Researcher: This site on a Corynebacterium DNA-directed DNA polymerase, possibly a single domain of it, mixes greasy helical surfaces with charged side chains. How does a minibinder cover the first while accommodating the second?

The target is: MDLSLVDLAGLYRDALMLSTRAGVALTHPDFEGLAGEIATSVPAPRIVECVDAISRCREQLGQNVRPAVAMDAMVGRIRLASGVR

The starting binder, of 68 residues, is: MSEEEAEEEKAELEAFKPRIKKEWPEILRRQIPDPEKFERINRELLKRFYRIAENIIEEIEEEAEAEQ

Predicted starting complex, target first:
Amino acid sequence: MDLSLVDLAGLYRDALMLSTRAGVALTHPDFEGLAGEIATSVPAPRIVECVDAISRCREQLGQNVRPAVAMDAMVGRIRLASGVR
Amino acid sequence: MSEEEAEEEKAELEAFKPRIKKEWPEILRRQIPDPEKFERINRELLKRFYRIAENIIEEIEEEAEAEQ
């Protein structure tokens, strides 16, 4: 299906794990550097909101929402989580 | 999905690419003041957003062909 959204969700989940110092194996270890940069730059509650935004995008695509609308909504939710309007 | 709707959805996704390229650095600049980290994260996330859009365009094309 859409593996790119799964990979993006995995990146943010890995960032959450690093942020909480779960101290263990990552879902996508080849992205550990990027996940670490997100983890040090975005507070953990905001990372959770980003994961939720990606999950909602996947749901909307499965419900036949117009894809560009779903993508724009995801980016908007990530902007809100990051403190930018 | 009609052929016309498929073409419209593909066009909307193609327009998303330049829009996110313009908008995403604005988001990251507030979070990542280190310019070297900013450039790496911006580049890698834009690649992912582009790839997501392209994968969906491909799925739309495949669905339109299957409905012929």

Modeller: It lays two helices against the site, with hydrophobic contacts bordered by salt bridges. All the structures and binding effects here are computed, and none is measured.

Researcher: The first trial is R48M, in the binder's second helix, where Arg48 rests against target Phe31.

Modeller: Computed binding stays about level, so the starting design remains the running best. Met48 touches target Asp7, Leu8 and Phe31, suggesting that a long neutral chain can substitute for arginine here.

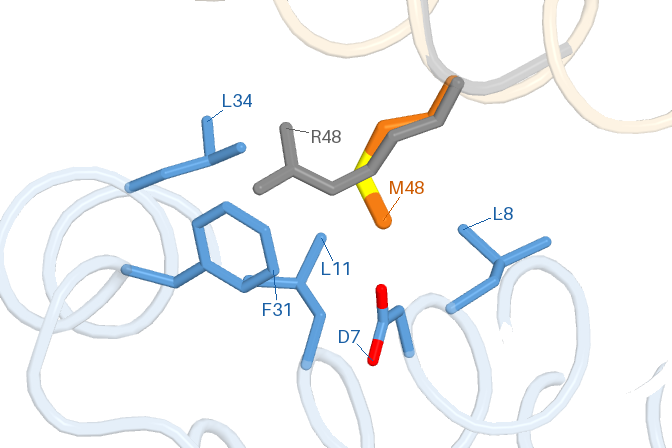
R48M beside target Asp7, Leu8, Leu11, Phe31 and Leu34, with the old side chain gray, the new one orange and target residues blue. Throughout, dashed lines are the polar contacts of just the one model drawn; the text counts only contacts that most of the models share.

Researcher: What about E26N? Glu26, in the first helix, only grazes target Val84.

Modeller: The variant comes out ahead in the prediction and becomes the running best. Asn26 has no lasting target contact, but binder Trp24 gains target Val75 and Arg79, and binder Phe16 gains target Asp72. The benefit may be indirect, through how the helix settles.

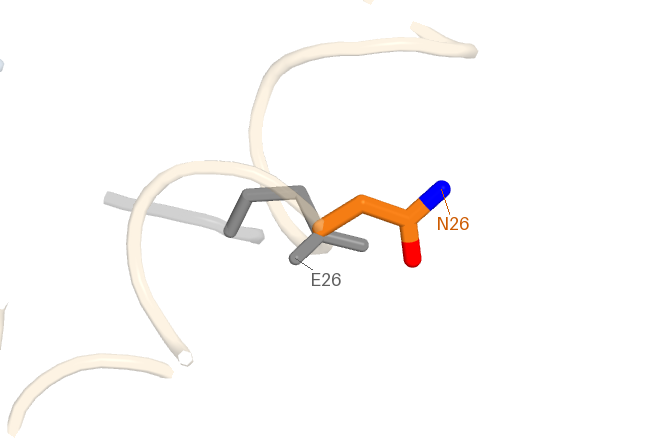
E26N, with no target residue close enough to draw.

Researcher: In the second helix, Phe49 lies against target Leu8, Met74, Val75 and Ile78. What does F49Q do?

Modeller: Computed binding goes down sharply, and the binder has no reliable placement. A polar amide is probably a poor substitute for an aromatic ring among those hydrophobic side chains.

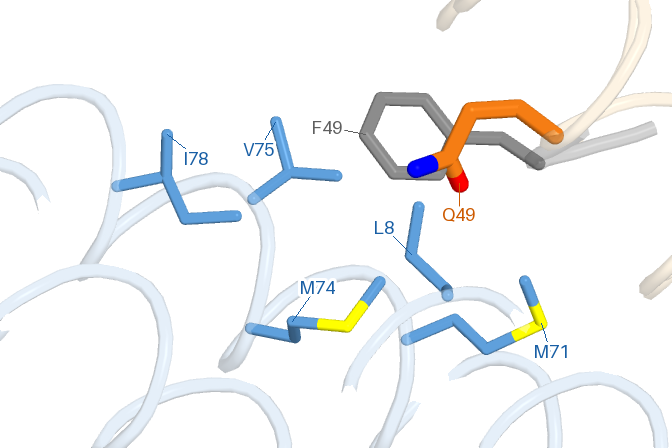
F49Q with target Leu8, Met71, Met74, Val75 and Ile78.

Researcher: W24N replaces a first-helix tryptophan that touches target Val75 and Arg79.

Modeller: This is a far poorer predicted binder, with no trustworthy bound arrangement. Asparagine likely cannot replace the broad ring surface that covers the valine and the arginine's carbon chain.

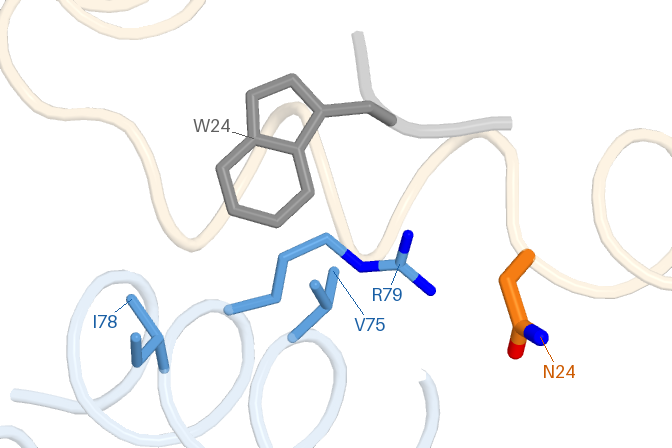
W24N laid onto the earlier design's pose, with target Val75, Ile78 and Arg79.

Researcher: And I56V? Ile56, late in the second helix, meets target Leu61, Pro67 and Met71.

Modeller: The prediction hardly moves, and the running best stands. Val56 keeps only Pro67, while binder Ile32 gains target Ser41. The extra reach of isoleucine seems dispensable.

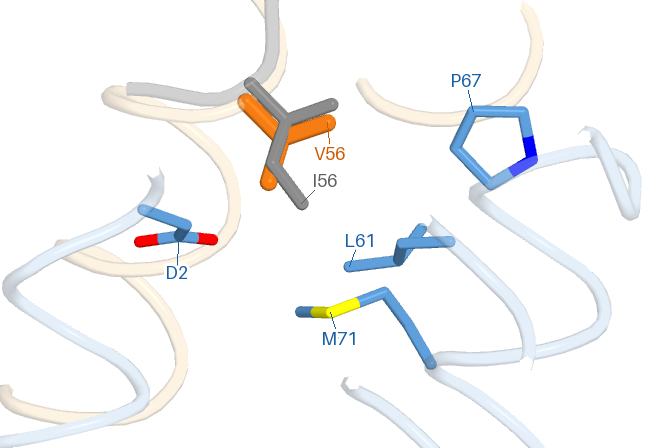
I56V with target Asp2, Leu61, Pro67 and Met71.

Researcher: L28T changes a first-helix leucine that leans on target Arg79.

Modeller: It is predicted to destabilize the complex severely, leaving the binder's position uncertain. Threonine is smaller, more polar and less suited to helices, so it may disturb the binder's own packing as well as that contact.

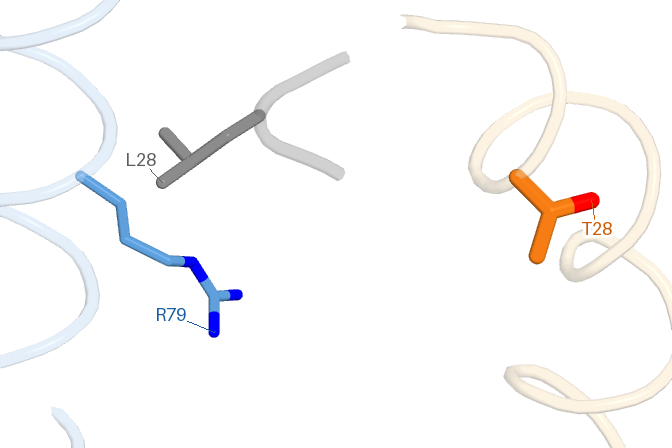
L28T laid onto the earlier design's pose, with target Arg79.

Researcher: F38M/L45I makes two replacements in the second helix. Phe38 has no consistent target contact, and Leu45 sits against target Tyr12.

Modeller: Computed binding goes up, and both enter the running best. Met38 also lacks a regular partner, and Ile45 just brushes target Tyr12 and Ile38. Some contacts disappear, including a hydrogen bond from binder Lys37 to target Thr40. The contacts don't explain the gain, and neither replacement can be credited alone.

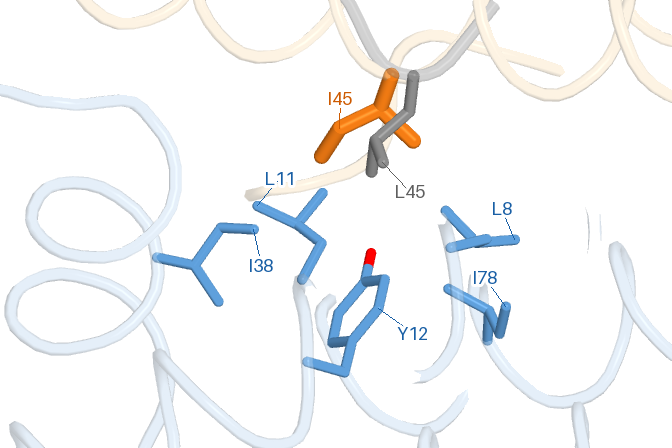
L45I with target Leu8, Leu11, Tyr12, Ile38 and Ile78.

Researcher: Then what does I45G do, removing the side chain that brushes target Tyr12 and Ile38?

Modeller: The design falls far behind in the prediction. Gly45 holds no contact with the target. Glycine probably leaves a cavity and loosens the helix, so light contact need not mean a dispensable residue.

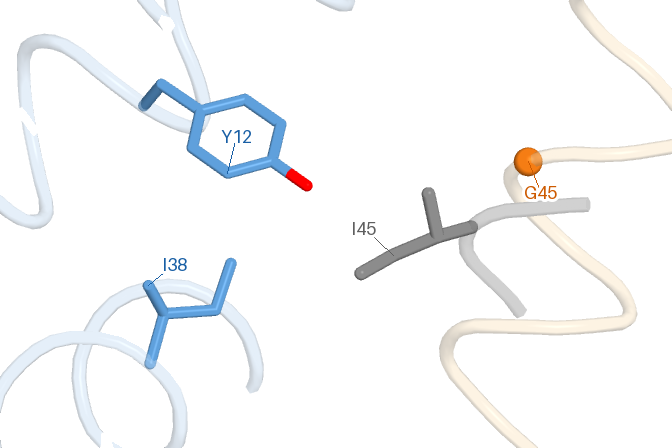
I45G with target Tyr12 and Ile38.

Researcher: Next is I27T, where first-helix Ile27 skims target Ser82.

Modeller: That is expected to be a weaker binder and is set aside. Thr27 does touch target Arg79, so the contacts offer no clear explanation. Losing hydrophobic surface may be the cost.

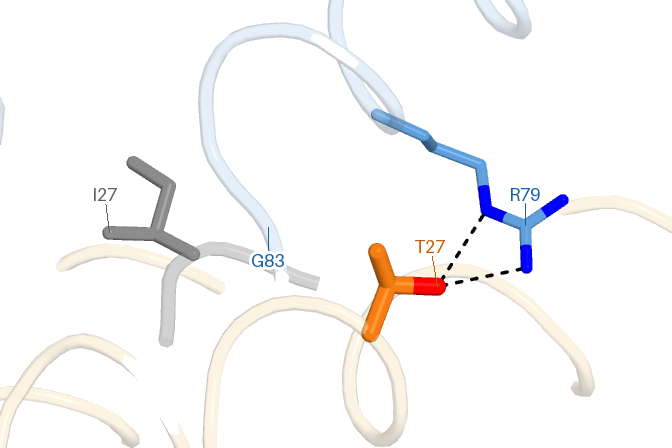
I27T with target Arg79 and Gly83, the old binder laid onto the new pose.

Researcher: F16Y/N26D alters the first helix twice. Phe16 covers target Met71 and Val75, while Asn26 has no stable partner on the target.

Modeller: Together they give a much poorer predicted binder. Tyr16 keeps Met71 and hydrogen-bonds to target Asp72, but loses Val75, and Asp26 still has no partner. Binder Leu13 and Ile20 lose target Pro67 and Val75, respectively. The hydrogen bond may come at the expense of packing, though the added charge at 26 could also be responsible.

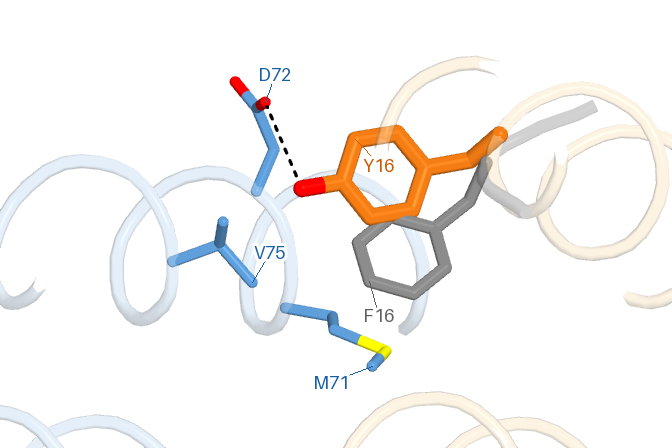
F16Y with target Met71, Asp72 and Val75.

Researcher: In the running best, second-helix Arg48 lies along target Leu8 and Leu11. How does R48A fare?

Modeller: Computed binding goes down steeply. Ala48 touches target Leu3 instead, binder Ile52 loses target Leu8, and binder Asn55 loses its hydrogen bond to target Ser4. Given that methionine is tolerated earlier, the missing length probably matters more than the missing charge.

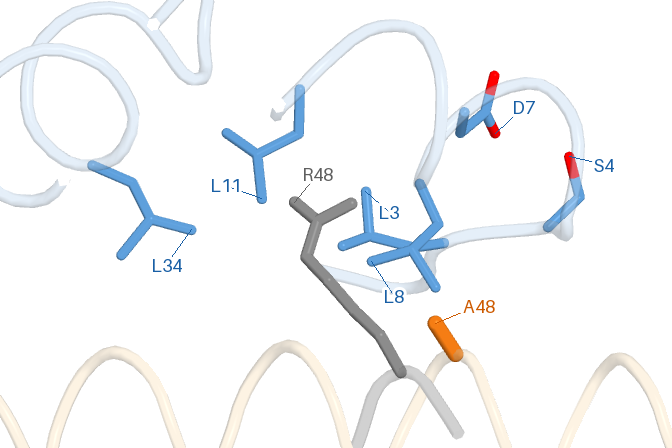
R48A with target Leu3, Ser4, Asp7, Leu8, Leu11 and Leu34.

Researcher: F49Y adds a hydroxyl to the second-helix ring that now contacts target Leu8 and Met74.

Modeller: It comes out behind in the prediction, though by less than glutamine does. Tyr49 retains both contacts and adds target Val75. Keeping the ring likely helps, but both replacements bring a polar group into greasy surroundings.

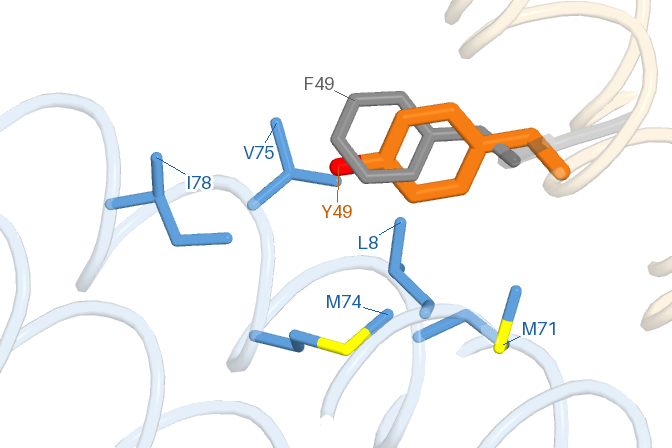
F49Y with target Leu8, Met71, Met74, Val75 and Ile78.

Researcher: What happens with A53W? Ala53, in the second helix, makes no sustained target contact.

Modeller: Expect a much weaker binder, for which the prediction finds no dependable docking position. There may be no room for tryptophan, either between the binder's helices or against the target.

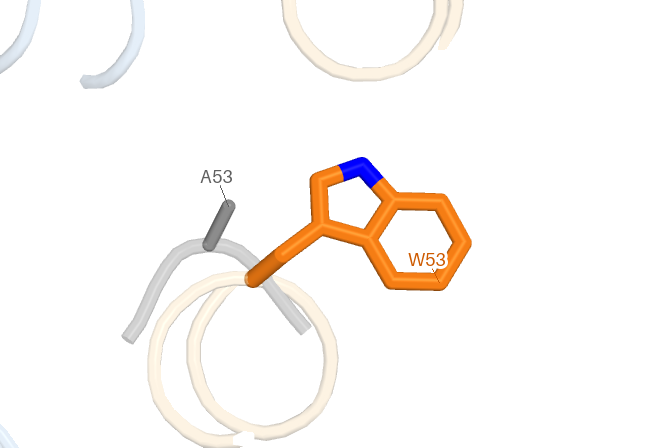
A53W, with no target residue near enough to show.

Researcher: R48V puts a branched hydrophobic residue where Arg48 meets target Leu8 and Leu11.

Modeller: Computed binding goes down, less drastically than with alanine. Val48 touches target Ser4 and Leu8 but not Leu11, and binder Ile52 again loses Leu8. Methionine, valine and alanine together suggest that this position needs reach.

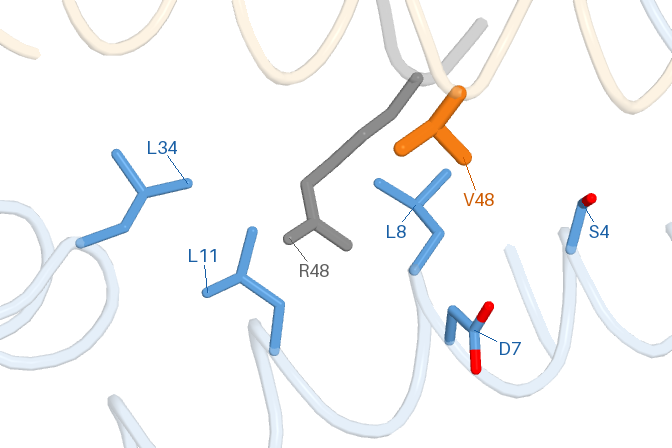
R48V with target Ser4, Asp7, Leu8, Leu11 and Leu34.

Researcher: And L28K? In the current running best, first-helix Leu28 has no persistent target contact.

Modeller: This is predicted to destabilize the complex greatly, and no convincing binding arrangement emerges. Since threonine does similar damage, leucine probably provides hydrophobic support within the binder that neither polar residue can.

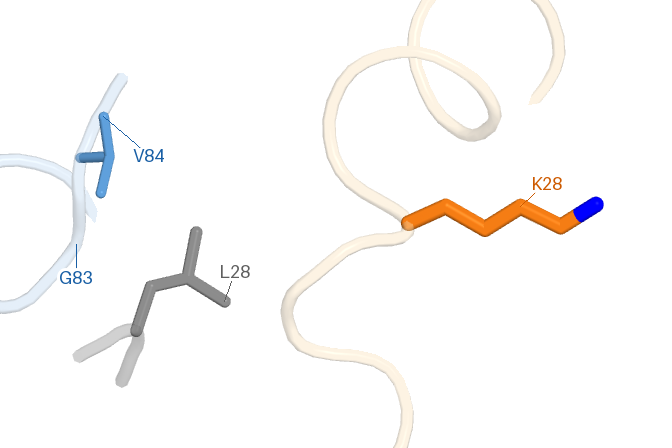
L28K laid onto the earlier design's pose, with target Gly83 and Val84.

Researcher: E44W enlarges second-helix Glu44, which rests on target Leu34.

Modeller: The result is a poorer predicted binder. Trp44 reaches target Asp7, His28 and Phe31, but the binder shifts. Its Phe16 loses target Val75, Ile41 loses target Glu37, and Arg48 loses target Leu8. The ring seems to win new contacts by displacing established ones.

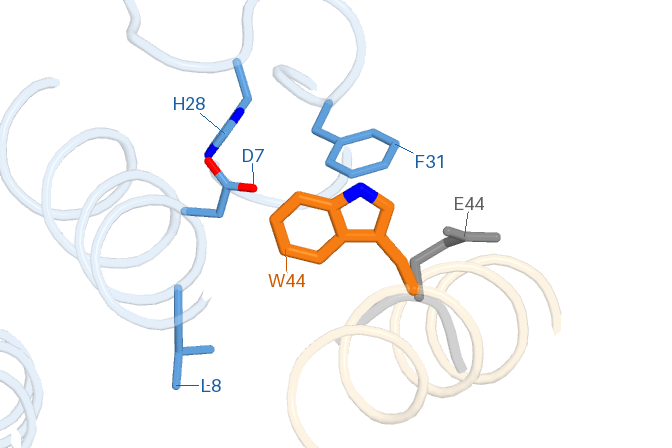
E44W with target Asp7, Leu8, His28 and Phe31, the old binder laid onto the new pose.

Researcher: R30A shortens first-helix Arg30, which at this point has no regular contact with the target.

Modeller: The replacement is predicted to stabilize the complex and joins the running best. Ala30 lightly touches target Ser82 and Val84, and binder Glu23 gains a salt bridge to target Arg79. Alanine favors helices, and removing a positive charge near that arginine may also help.

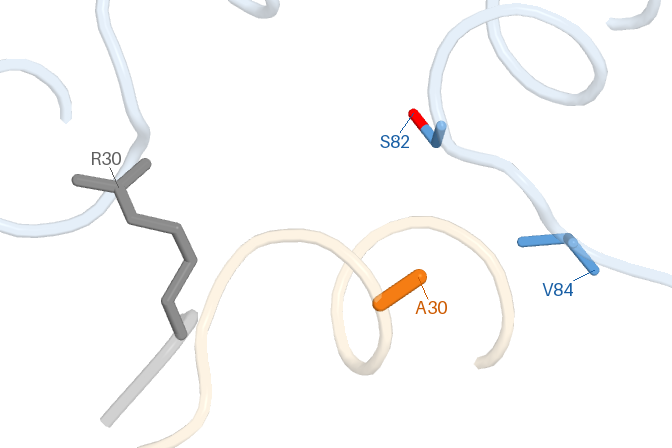
R30A with target Ser82 and Val84, the old binder laid onto the new pose.

Researcher: Which design is best overall?

Modeller: The one carrying E26N/R30A/F38M/L45I. It is expected to be a much stronger binder than the start, and its interface is modelled with confidence.

Its sequence is: MSEEEAEEEKAELEAFKPRIKKEWPNILRAQIPDPEKMERINREILKRFYRIAENIIEEIEEEAEAEQ

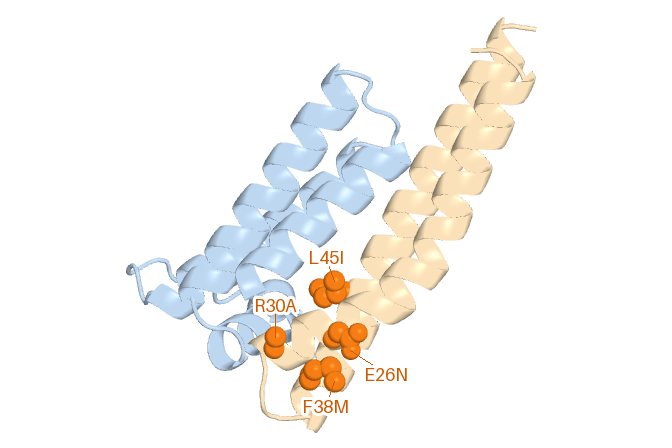
The whole final complex, with the target pale blue, the binder pale orange and the side chains that differ from the start as orange spheres.

Researcher: So what does this target want from a binder?

Modeller: The predictions favor a hydrophobic center. That means phenylalanine at binder position 49 against target Leu8 and Met74, tryptophan at 24 by target Ile78, and an aliphatic residue at 45 by target Tyr12. Position 48 suits a long chain, arginine or methionine, over target Leu8. Binder Phe16 and Ile52 cover target Met71, though neither is changed alone, and position 56 accepts isoleucine or valine against target Pro67.

Around that center, binder Glu8 and Glu12 pair with target Arg66, Arg19 with target Asp72, Glu23 with target Arg79, and Arg40 with target Glu37. These salt bridges are modelled but not individually tested. The gains come from positions with little direct contact, including neutral residues at 26 and 30.

The predictions also favor keeping binder positions 27 and 28 hydrophobic, and avoiding polar groups at 49, a small polar residue at 24, glycine at 45, short chains at 48 and tryptophan at 44 or 53.